# Nanobody mutations against protein-glutamate methylesterase/protein-glutamine glutaminase

Target, possibly a single domain of the protein: MSLINMIFIVDDDPIHQQIARIMIERQGISTNIHVFSDAQDVLDHIRHHAEKVDSLPDLILLDLNMPVMDGWEFLDEYTAFYQDLPKRIRIFVLTSSIDEKDKERVRNYGFVSGYLTKPLSKDIIAHLS

Starting nanobody, numbered sequentially like the target: QVQLVESGGGLVQAGGSLRLSCAASGRDSSNLHMGWFRQAPGKEREIVGAITYPRDKTYYADSVRGRVTISRDYAQNTVYLQMNSLKPEDTAVYYCAAMDASGRRSIRREEYYEYWGQGTQVTVSS

This is the structural model for those sequences.
Amino acid sequence: MSLINMIFIVDDDPIHQQIARIMIERQGISTNIHVFSDAQDVLDHIRHHAEKVDSLPDLILLDLNMPVMDGWEFLDEYTAFYQDLPKRIRIFVLTSSIDEKDKERVRNYGFVSGYLTKPLSKDIIAHLS
Amino acid sequence: QVQLVESGGGLVQAGGSLRLSCAASGRDSSNLHMGWFRQAPGKEREIVGAITYPRDKTYYADSVRGRVTISRDYAQNTVYLQMNSLKPEDTAVYYCAAMDASGRRSIRREEYYEYWGQGTQVTVSS
């Protein structure tokens, strides 16, 4: 299992944030985990550090259902600038939604690496690394 | 059933300030995300800003950012929109709106707001 240098968890629910952090830490794939309750803060971070590869995440776990900026709004904004970044950030949707329409809609975003249903498990984490 | 009543609108000179209030009443009327919208004559209604329940996280549209503040008083079940440095282009009917917070829906999407006030006129003279 290879290490991932930096992971962003984007979810407004503090319980879901903590569960994801614990599972990632227990599997040993990263110790550099940043948690964001507001997806806009993630976009702002990435834009601010767009020329600093070491300040950008390698992996984003993105929830779809959030009250301030939802995951769909995040993906739409990310579409406009991700090709200008100095590295490819792997984005996995990690969500409670089991709606097949949501899974199909995510496929419209070519930069998204996968669709994962909560809760985060050992098997899911193996697919991340 | 949630009812929303706006107050505080009126005529104000450019550069001035105004505070709008939105009093909520009815069953579970304190467990809502609340938003402020405005509609100028001949224009589409647009979001001004919003505040989440229960964490009171705020969003402001770019056209008003830095000039408005939304706050909530749970004891009075009232949401306020403080507007400063008003401009003639802020002239509009301002609406308070609310949505159920249990669905984790985005406060930026007008279509998720279930309850609407009647609106209050704000007129900014030059």

Every structure and effect described here comes from computational prediction, and none has been measured.

## K57T/I107P/R109S

In the starting binder, Lys57 grazes target Val68, Ile107 packs against Pro67 and Val68 with a backbone hydrogen bond to Pro67, and Arg109 forms salt bridges with Asp70 and Glu73. The mutant is predicted to be damaging and has no reliable pose. Proline lacks a backbone NH and serine lacks a charge, so either could contribute.

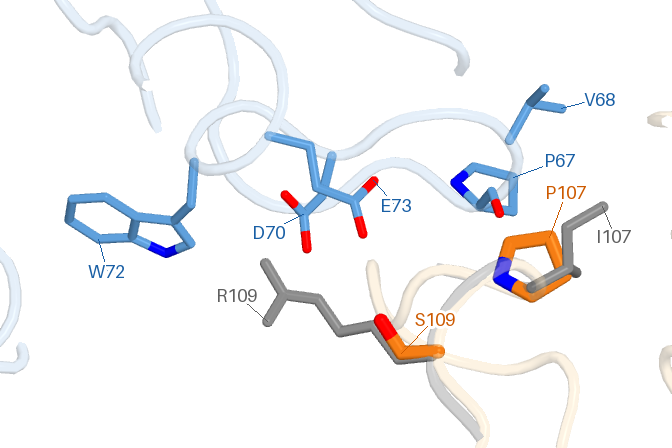
I107P and R109S overlaid on the earlier pose, with old side chains gray, new ones orange and target Pro67, Val68, Asp70, Trp72 and Glu73 blue. Throughout, dashed lines are the polar contacts of just the one model drawn; the description keeps to bonds found in a majority of the models.

## H33Y/R105K/E110L

Binder His33 brushes target Pro67, binder Arg105 brushes Met66 and Pro67, and Glu110 has no steady contact. This mutant comes out ahead in the prediction and becomes the running best. Tyr33 packs against Pro67, Lys105 only grazes it, and Leu110 stays free. Binder Arg108 gains packing with Val68, while Arg104 loses contacts with Asp11, Asn65 and Met66. Aromatic rings pair well with proline, a plausible but unisolated source of the gain.

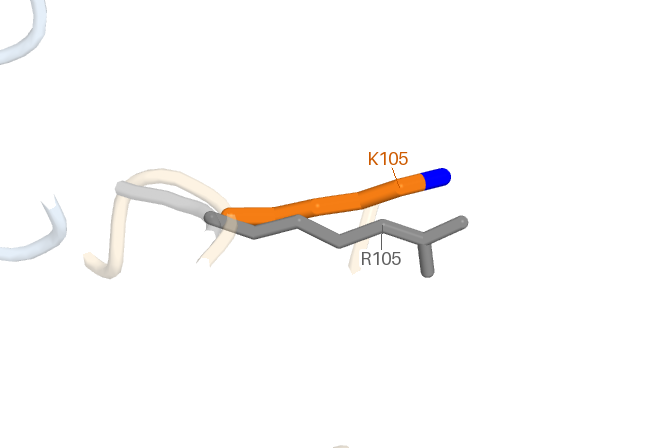
R105K, with no target residue close enough to draw.

## Y33H/S106R/R109Q

Binder Tyr33 rests on target Pro67, Ser106 packs against Asp70 and hydrogen-bonds to Glu73, and Arg109 pairs with both acids. The mutant scores far below the running best, with no dependable pose. Glutamine cannot keep the salt bridges, and arginine may be too large for position 106 despite its suitable charge.

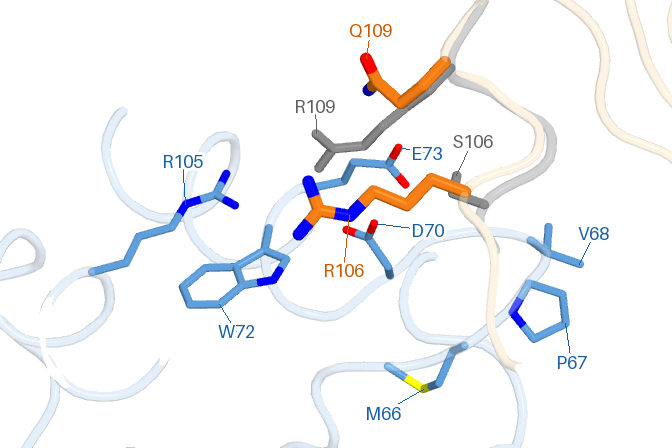
S106R and R109Q overlaid on the earlier pose, near target Asp70, Trp72 and Glu73.

## I107V

Binder Ile107, in CDR3, makes a backbone hydrogen bond with target Pro67 and packs against Val68. Shortening it is expected to reduce affinity. Val107 keeps the bond but packs against Pro67 instead, and binder Arg108 also loses its Val68 packing. Isoleucine's extra carbon probably helps cover this hydrophobic patch.

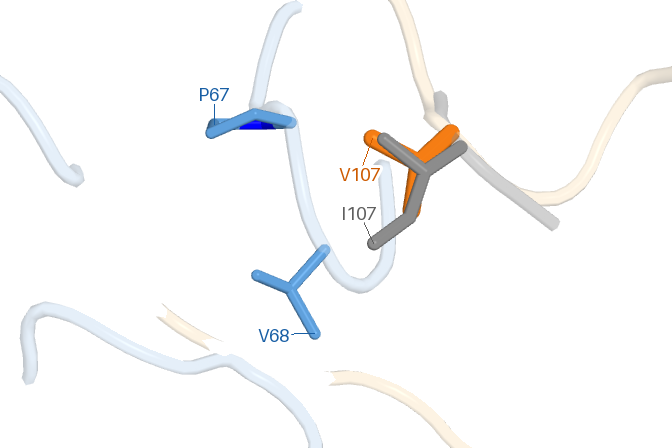
I107V beside target Pro67 and Val68.

## S106F/I107Y

Binder Ser106 contacts target Asp70 and Glu73, and Ile107 lies along Pro67 and Val68. The pair of mutations is predicted to destabilize the complex severely. No credible pose emerges. Phenylalanine removes the hydroxyl facing Glu73, and two rings may crowd this closely fitted stretch.

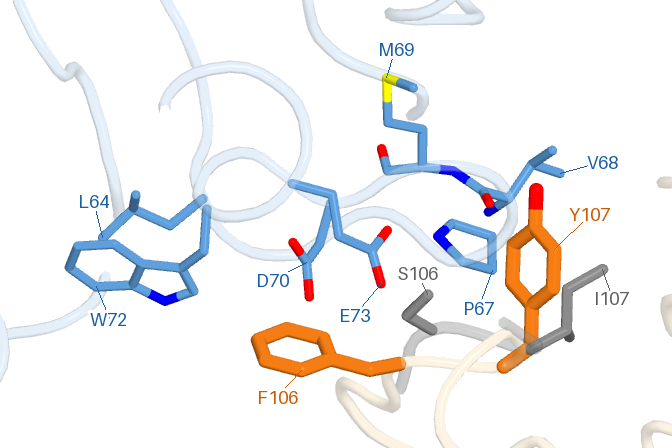
S106F and I107Y overlaid on the earlier pose, near target Pro67, Val68, Asp70 and Glu73.

## Y33V/R108W

Binder Tyr33 contacts target Pro67, while Arg108 lies across Val68, Met69 and Glu73 and forms a salt bridge with Glu77. The mutant comes out behind in the prediction. Val33 has no steady contact, and Trp108 packs against Met69 and hydrogen-bonds to the Val68 backbone, without the salt bridge. Binder Lys57 trades Val68 for salt bridges with Asp38 and Asp41, and Tyr59 bonds to Asp38. These gains apparently fail to offset the losses, which include the Ser106 packing on Asp70 and the Ile107 backbone bond.

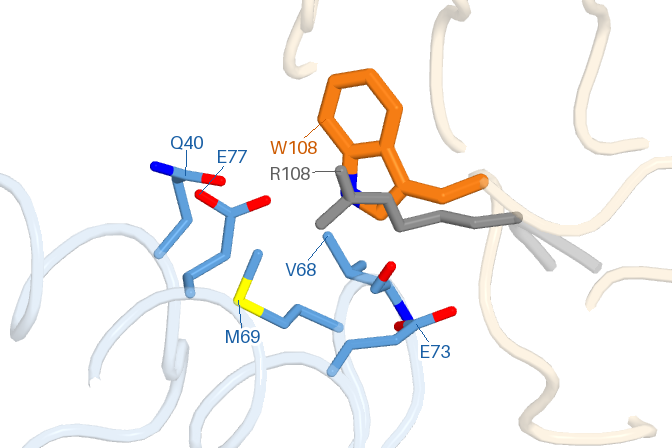
R108W among target Gln40, Val68, Met69, Glu73 and Glu77.

## R104I/S106R

Binder Arg104 forms a salt bridge with target Asp12, and Ser106 sits against Asp70 and Glu73. The prediction puts this mutant far behind, with no reliable pose. Isoleucine offers Asp12 no polar partner, and Arg106 may again be too bulky, though their effects cannot be separated.

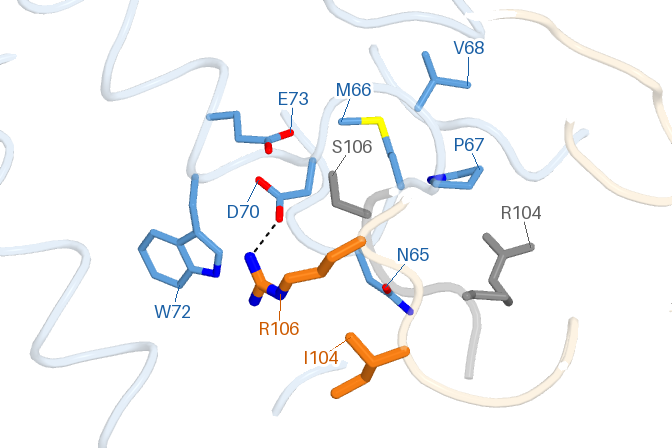
R104I and S106R near target Asn65, Met66, Asp70 and Glu73.

## R104W

Here binder Arg104, the partner of target Asp12, changes alone. Tryptophan is predicted to be highly damaging and yields no trustworthy pose. A rigid, largely nonpolar ring probably fits poorly beside this acidic loop.

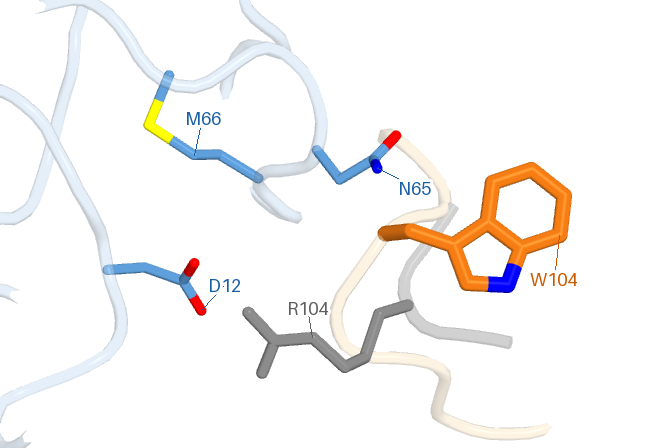
R104W beside target Asp12, Asn65 and Met66.

## R108K

Binder Arg108 spans target Val68, Met69 and Glu73 and reaches Glu77. Lysine scores below it, and the pose becomes uncertain. Since the charge is unchanged, arginine's reach and flat, hydrogen-bonding guanidinium group probably matter.

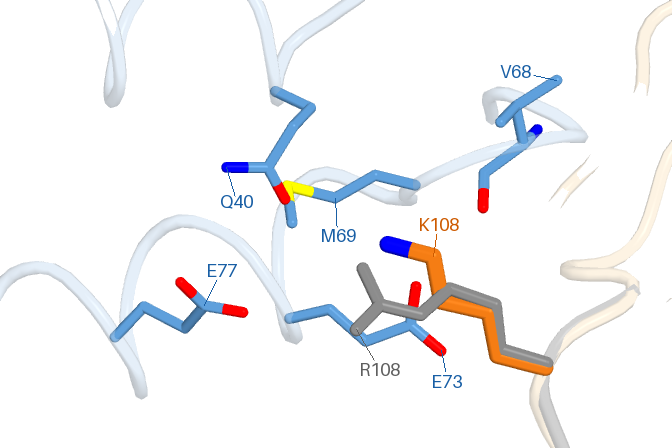
R108K overlaid on the earlier pose, near target Val68, Met69, Glu73 and Glu77.

## R104K

The same swap is made at binder Arg104, which pairs with target Asp12. It is expected to enhance affinity and enters the running best. Lys104 forms salt bridges with both Asp12 and Asp13, suggesting that its compact charged tip fits these neighboring acids better.

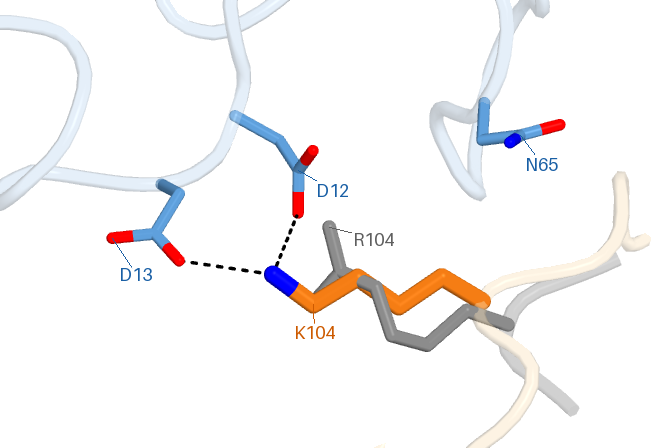
R104K beside target Asp12, Asp13 and Asn65.

## Y113F

Binder Tyr113, in CDR3, has no steady target contact. Phenylalanine is predicted to be tolerated, with essentially no change, and is not kept. It makes no steady contact either, so the hydroxyl seems unimportant to the interface.

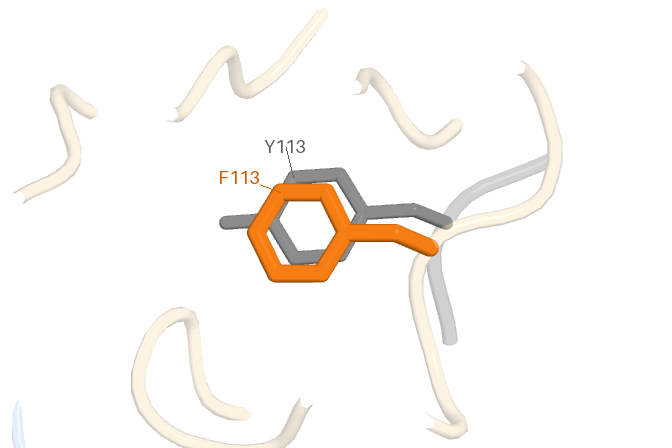
Y113F, with no target residue within drawing range.

## Y33W

Binder Tyr33, in CDR1, packs against target Pro67. With tryptophan, the mutant scores far below the running best and lacks a dependable pose. The fused ring may exceed the space that accommodates histidine or tyrosine.

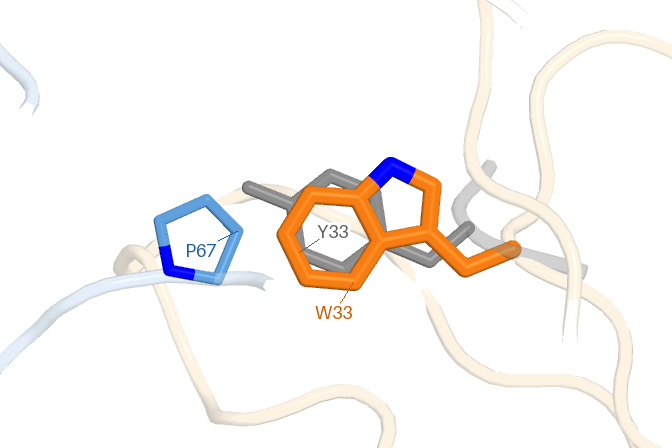
Y33W beside target Pro67.

## R55N/K104N

Binder Arg55, in CDR2, skims target Asp12 and Pro14, while Lys104 pairs with Asp12 and Asp13. The mutant is predicted to be advantageous, and both mutations are carried forward. Asn55 has no steady contact, and Asn104 hydrogen-bonds to Asp12 and the Asn65 backbone. A well-placed amide can apparently stand in for a charge here, although either mutation could drive the gain.

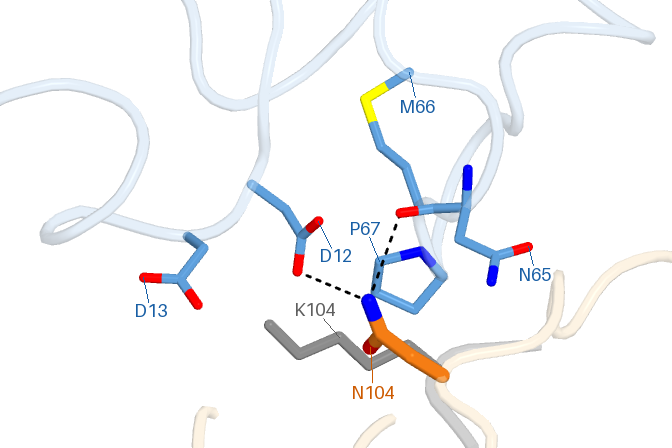
K104N among target Asp12, Asp13, Asn65, Met66 and Pro67.

## K57R/Y112F

Binder Lys57, in CDR2, packs against target Val68, and Tyr112 has no steady contact. These mutations are predicted to stabilize the complex and join the running best. Arg57 keeps Val68 and adds packing and a salt bridge with Asp38, while binder Arg108 regains Val68 packing. Phe112 stays free, making Arg57 the likelier contributor, though it is not tested alone.

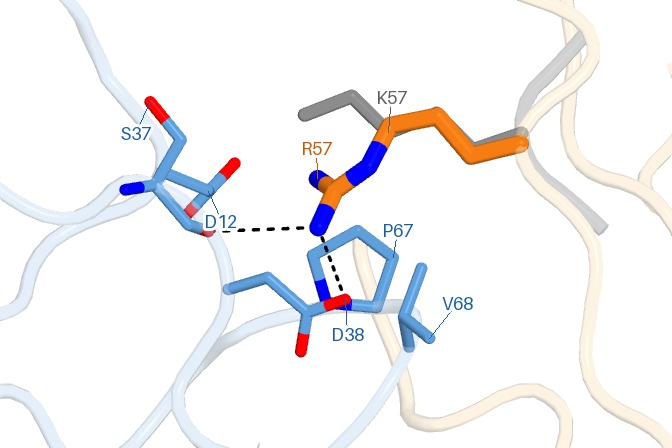
K57R near target Ser37, Asp38, Pro67 and Val68.

## Y33T/N104H

Binder Tyr33 covers target Pro67, and Asn104 hydrogen-bonds to Asp12. A large drop in affinity is expected for this mutant, which has no credible pose. Threonine may fall short of Pro67, and histidine may not reproduce the amide's bonding geometry.

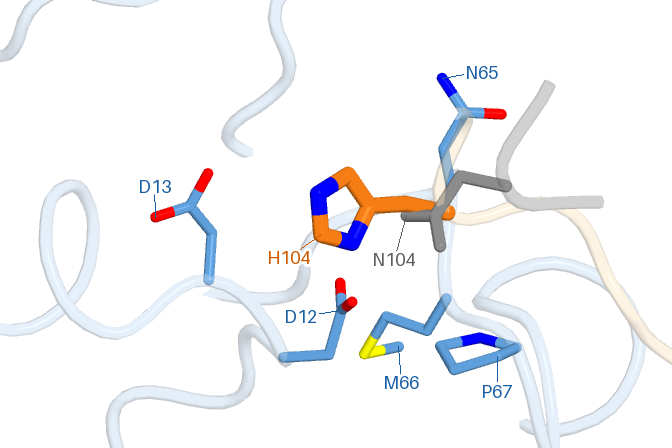
N104H among target Asp12, Asp13, Asn65, Met66 and Pro67.

## T52V/R57K

Binder Thr52 lightly touches target Pro67 and Val68, and Arg57 contacts Asp38 and Val68. The mutant scores about level with the running best and is not kept. Val52 packs against Pro67, and Lys57 preserves arginine's contacts, including the salt bridge. Binder Arg108 loses packing with Val68 and Arg109 with Glu73, so gains and losses may cancel.

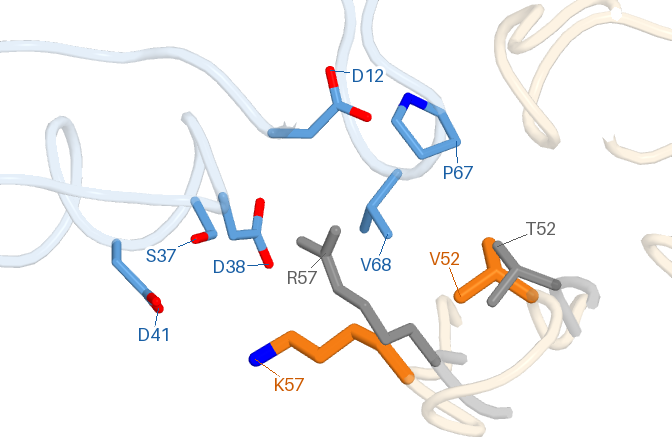
T52V and R57K near target Asp38, Asp41, Pro67 and Val68.

## R108G

Binder Arg108 hydrogen-bonds to the target's Val68 backbone and packs against Val68, Met69 and Glu73. Glycine is predicted to be severely damaging, leaving no reliable pose. It removes the whole side chain and may also loosen CDR3.

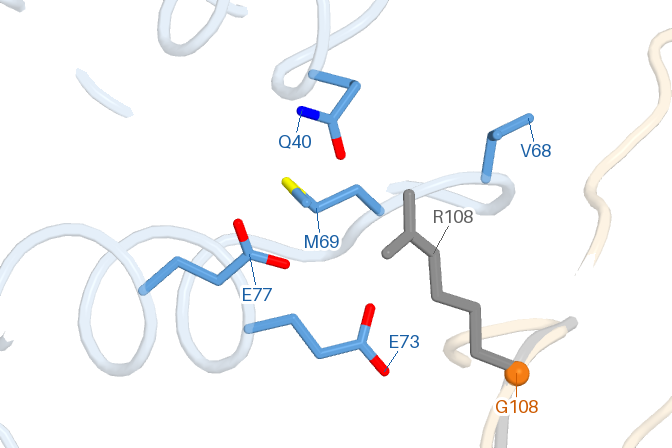
R108G overlaid on the earlier pose, near target Val68, Met69, Glu73 and Glu77.

## Y59W/S106D/R108N

Binder Tyr59 has no steady contact, Ser106 meets target Asp70 and Glu73, and Arg108 covers Val68, Met69 and Glu73. The mutant comes out far behind in the prediction. It adopts a different pose in which none of the new residues holds a steady contact. Asp106 would likely be repelled by the acids at the original site, and Asn108 lacks arginine's reach and charge.

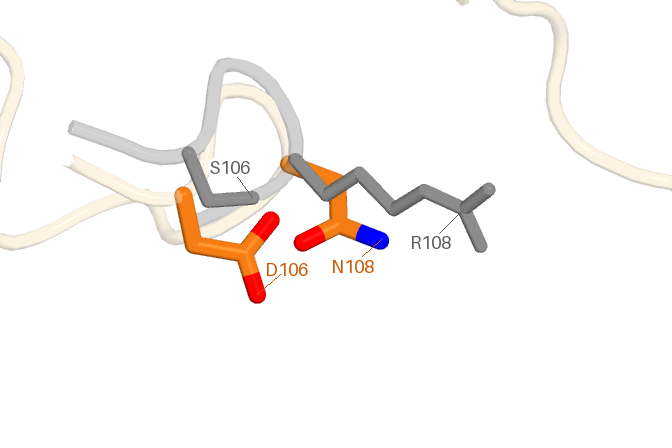
S106D and R108N, with the old binder overlaid on the new pose and no target residue close enough to draw.

## The resulting design

The overall best carries H33Y/R55N/K57R/R104N/R105K/E110L/Y112F. It scores far above the starting nanobody and has a confidently predicted interface.

Final sequence: QVQLVESGGGLVQAGGSLRLSCAASGRDSSNLYMGWFRQAPGKEREIVGAITYPNDRTYYADSVRGRVTISRDYAQNTVYLQMNSLKPEDTAVYYCAAMDASGNKSIRRLEFYEYWGQGTQVTVSS

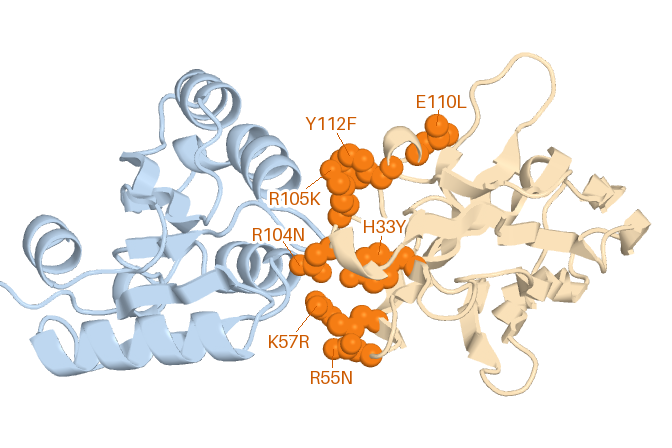
The final complex, with the target pale blue, the binder pale orange and side chains that differ from the start as orange spheres.

## What the target wants

The predictions favor a binder that covers the target's hydrophobic Pro67–Met69 loop and supplies polar or basic partners to the surrounding acids. CDR3 carries most of this interface. Binder Ile107 provides aliphatic packing and a backbone bond to Pro67, and Arg108 lies across Val68, Met69 and Glu73, where even lysine does worse. A small hydroxyl at 106 and a positive charge at 109 appear to suit target Asp70 and Glu73, although both positions change only alongside others.

Around this core, the predictions favor binder Tyr33 against Pro67, asparagine or lysine at 104 facing Asp12, and arginine or lysine at 57 reaching Asp38 and Val68. They disfavor tryptophan at 33 or 104 and shorter side chains at 107 or 108. With less certainty, they also argue against bulk or negative charge at 106, proline at 107 and loss of the charge at 109.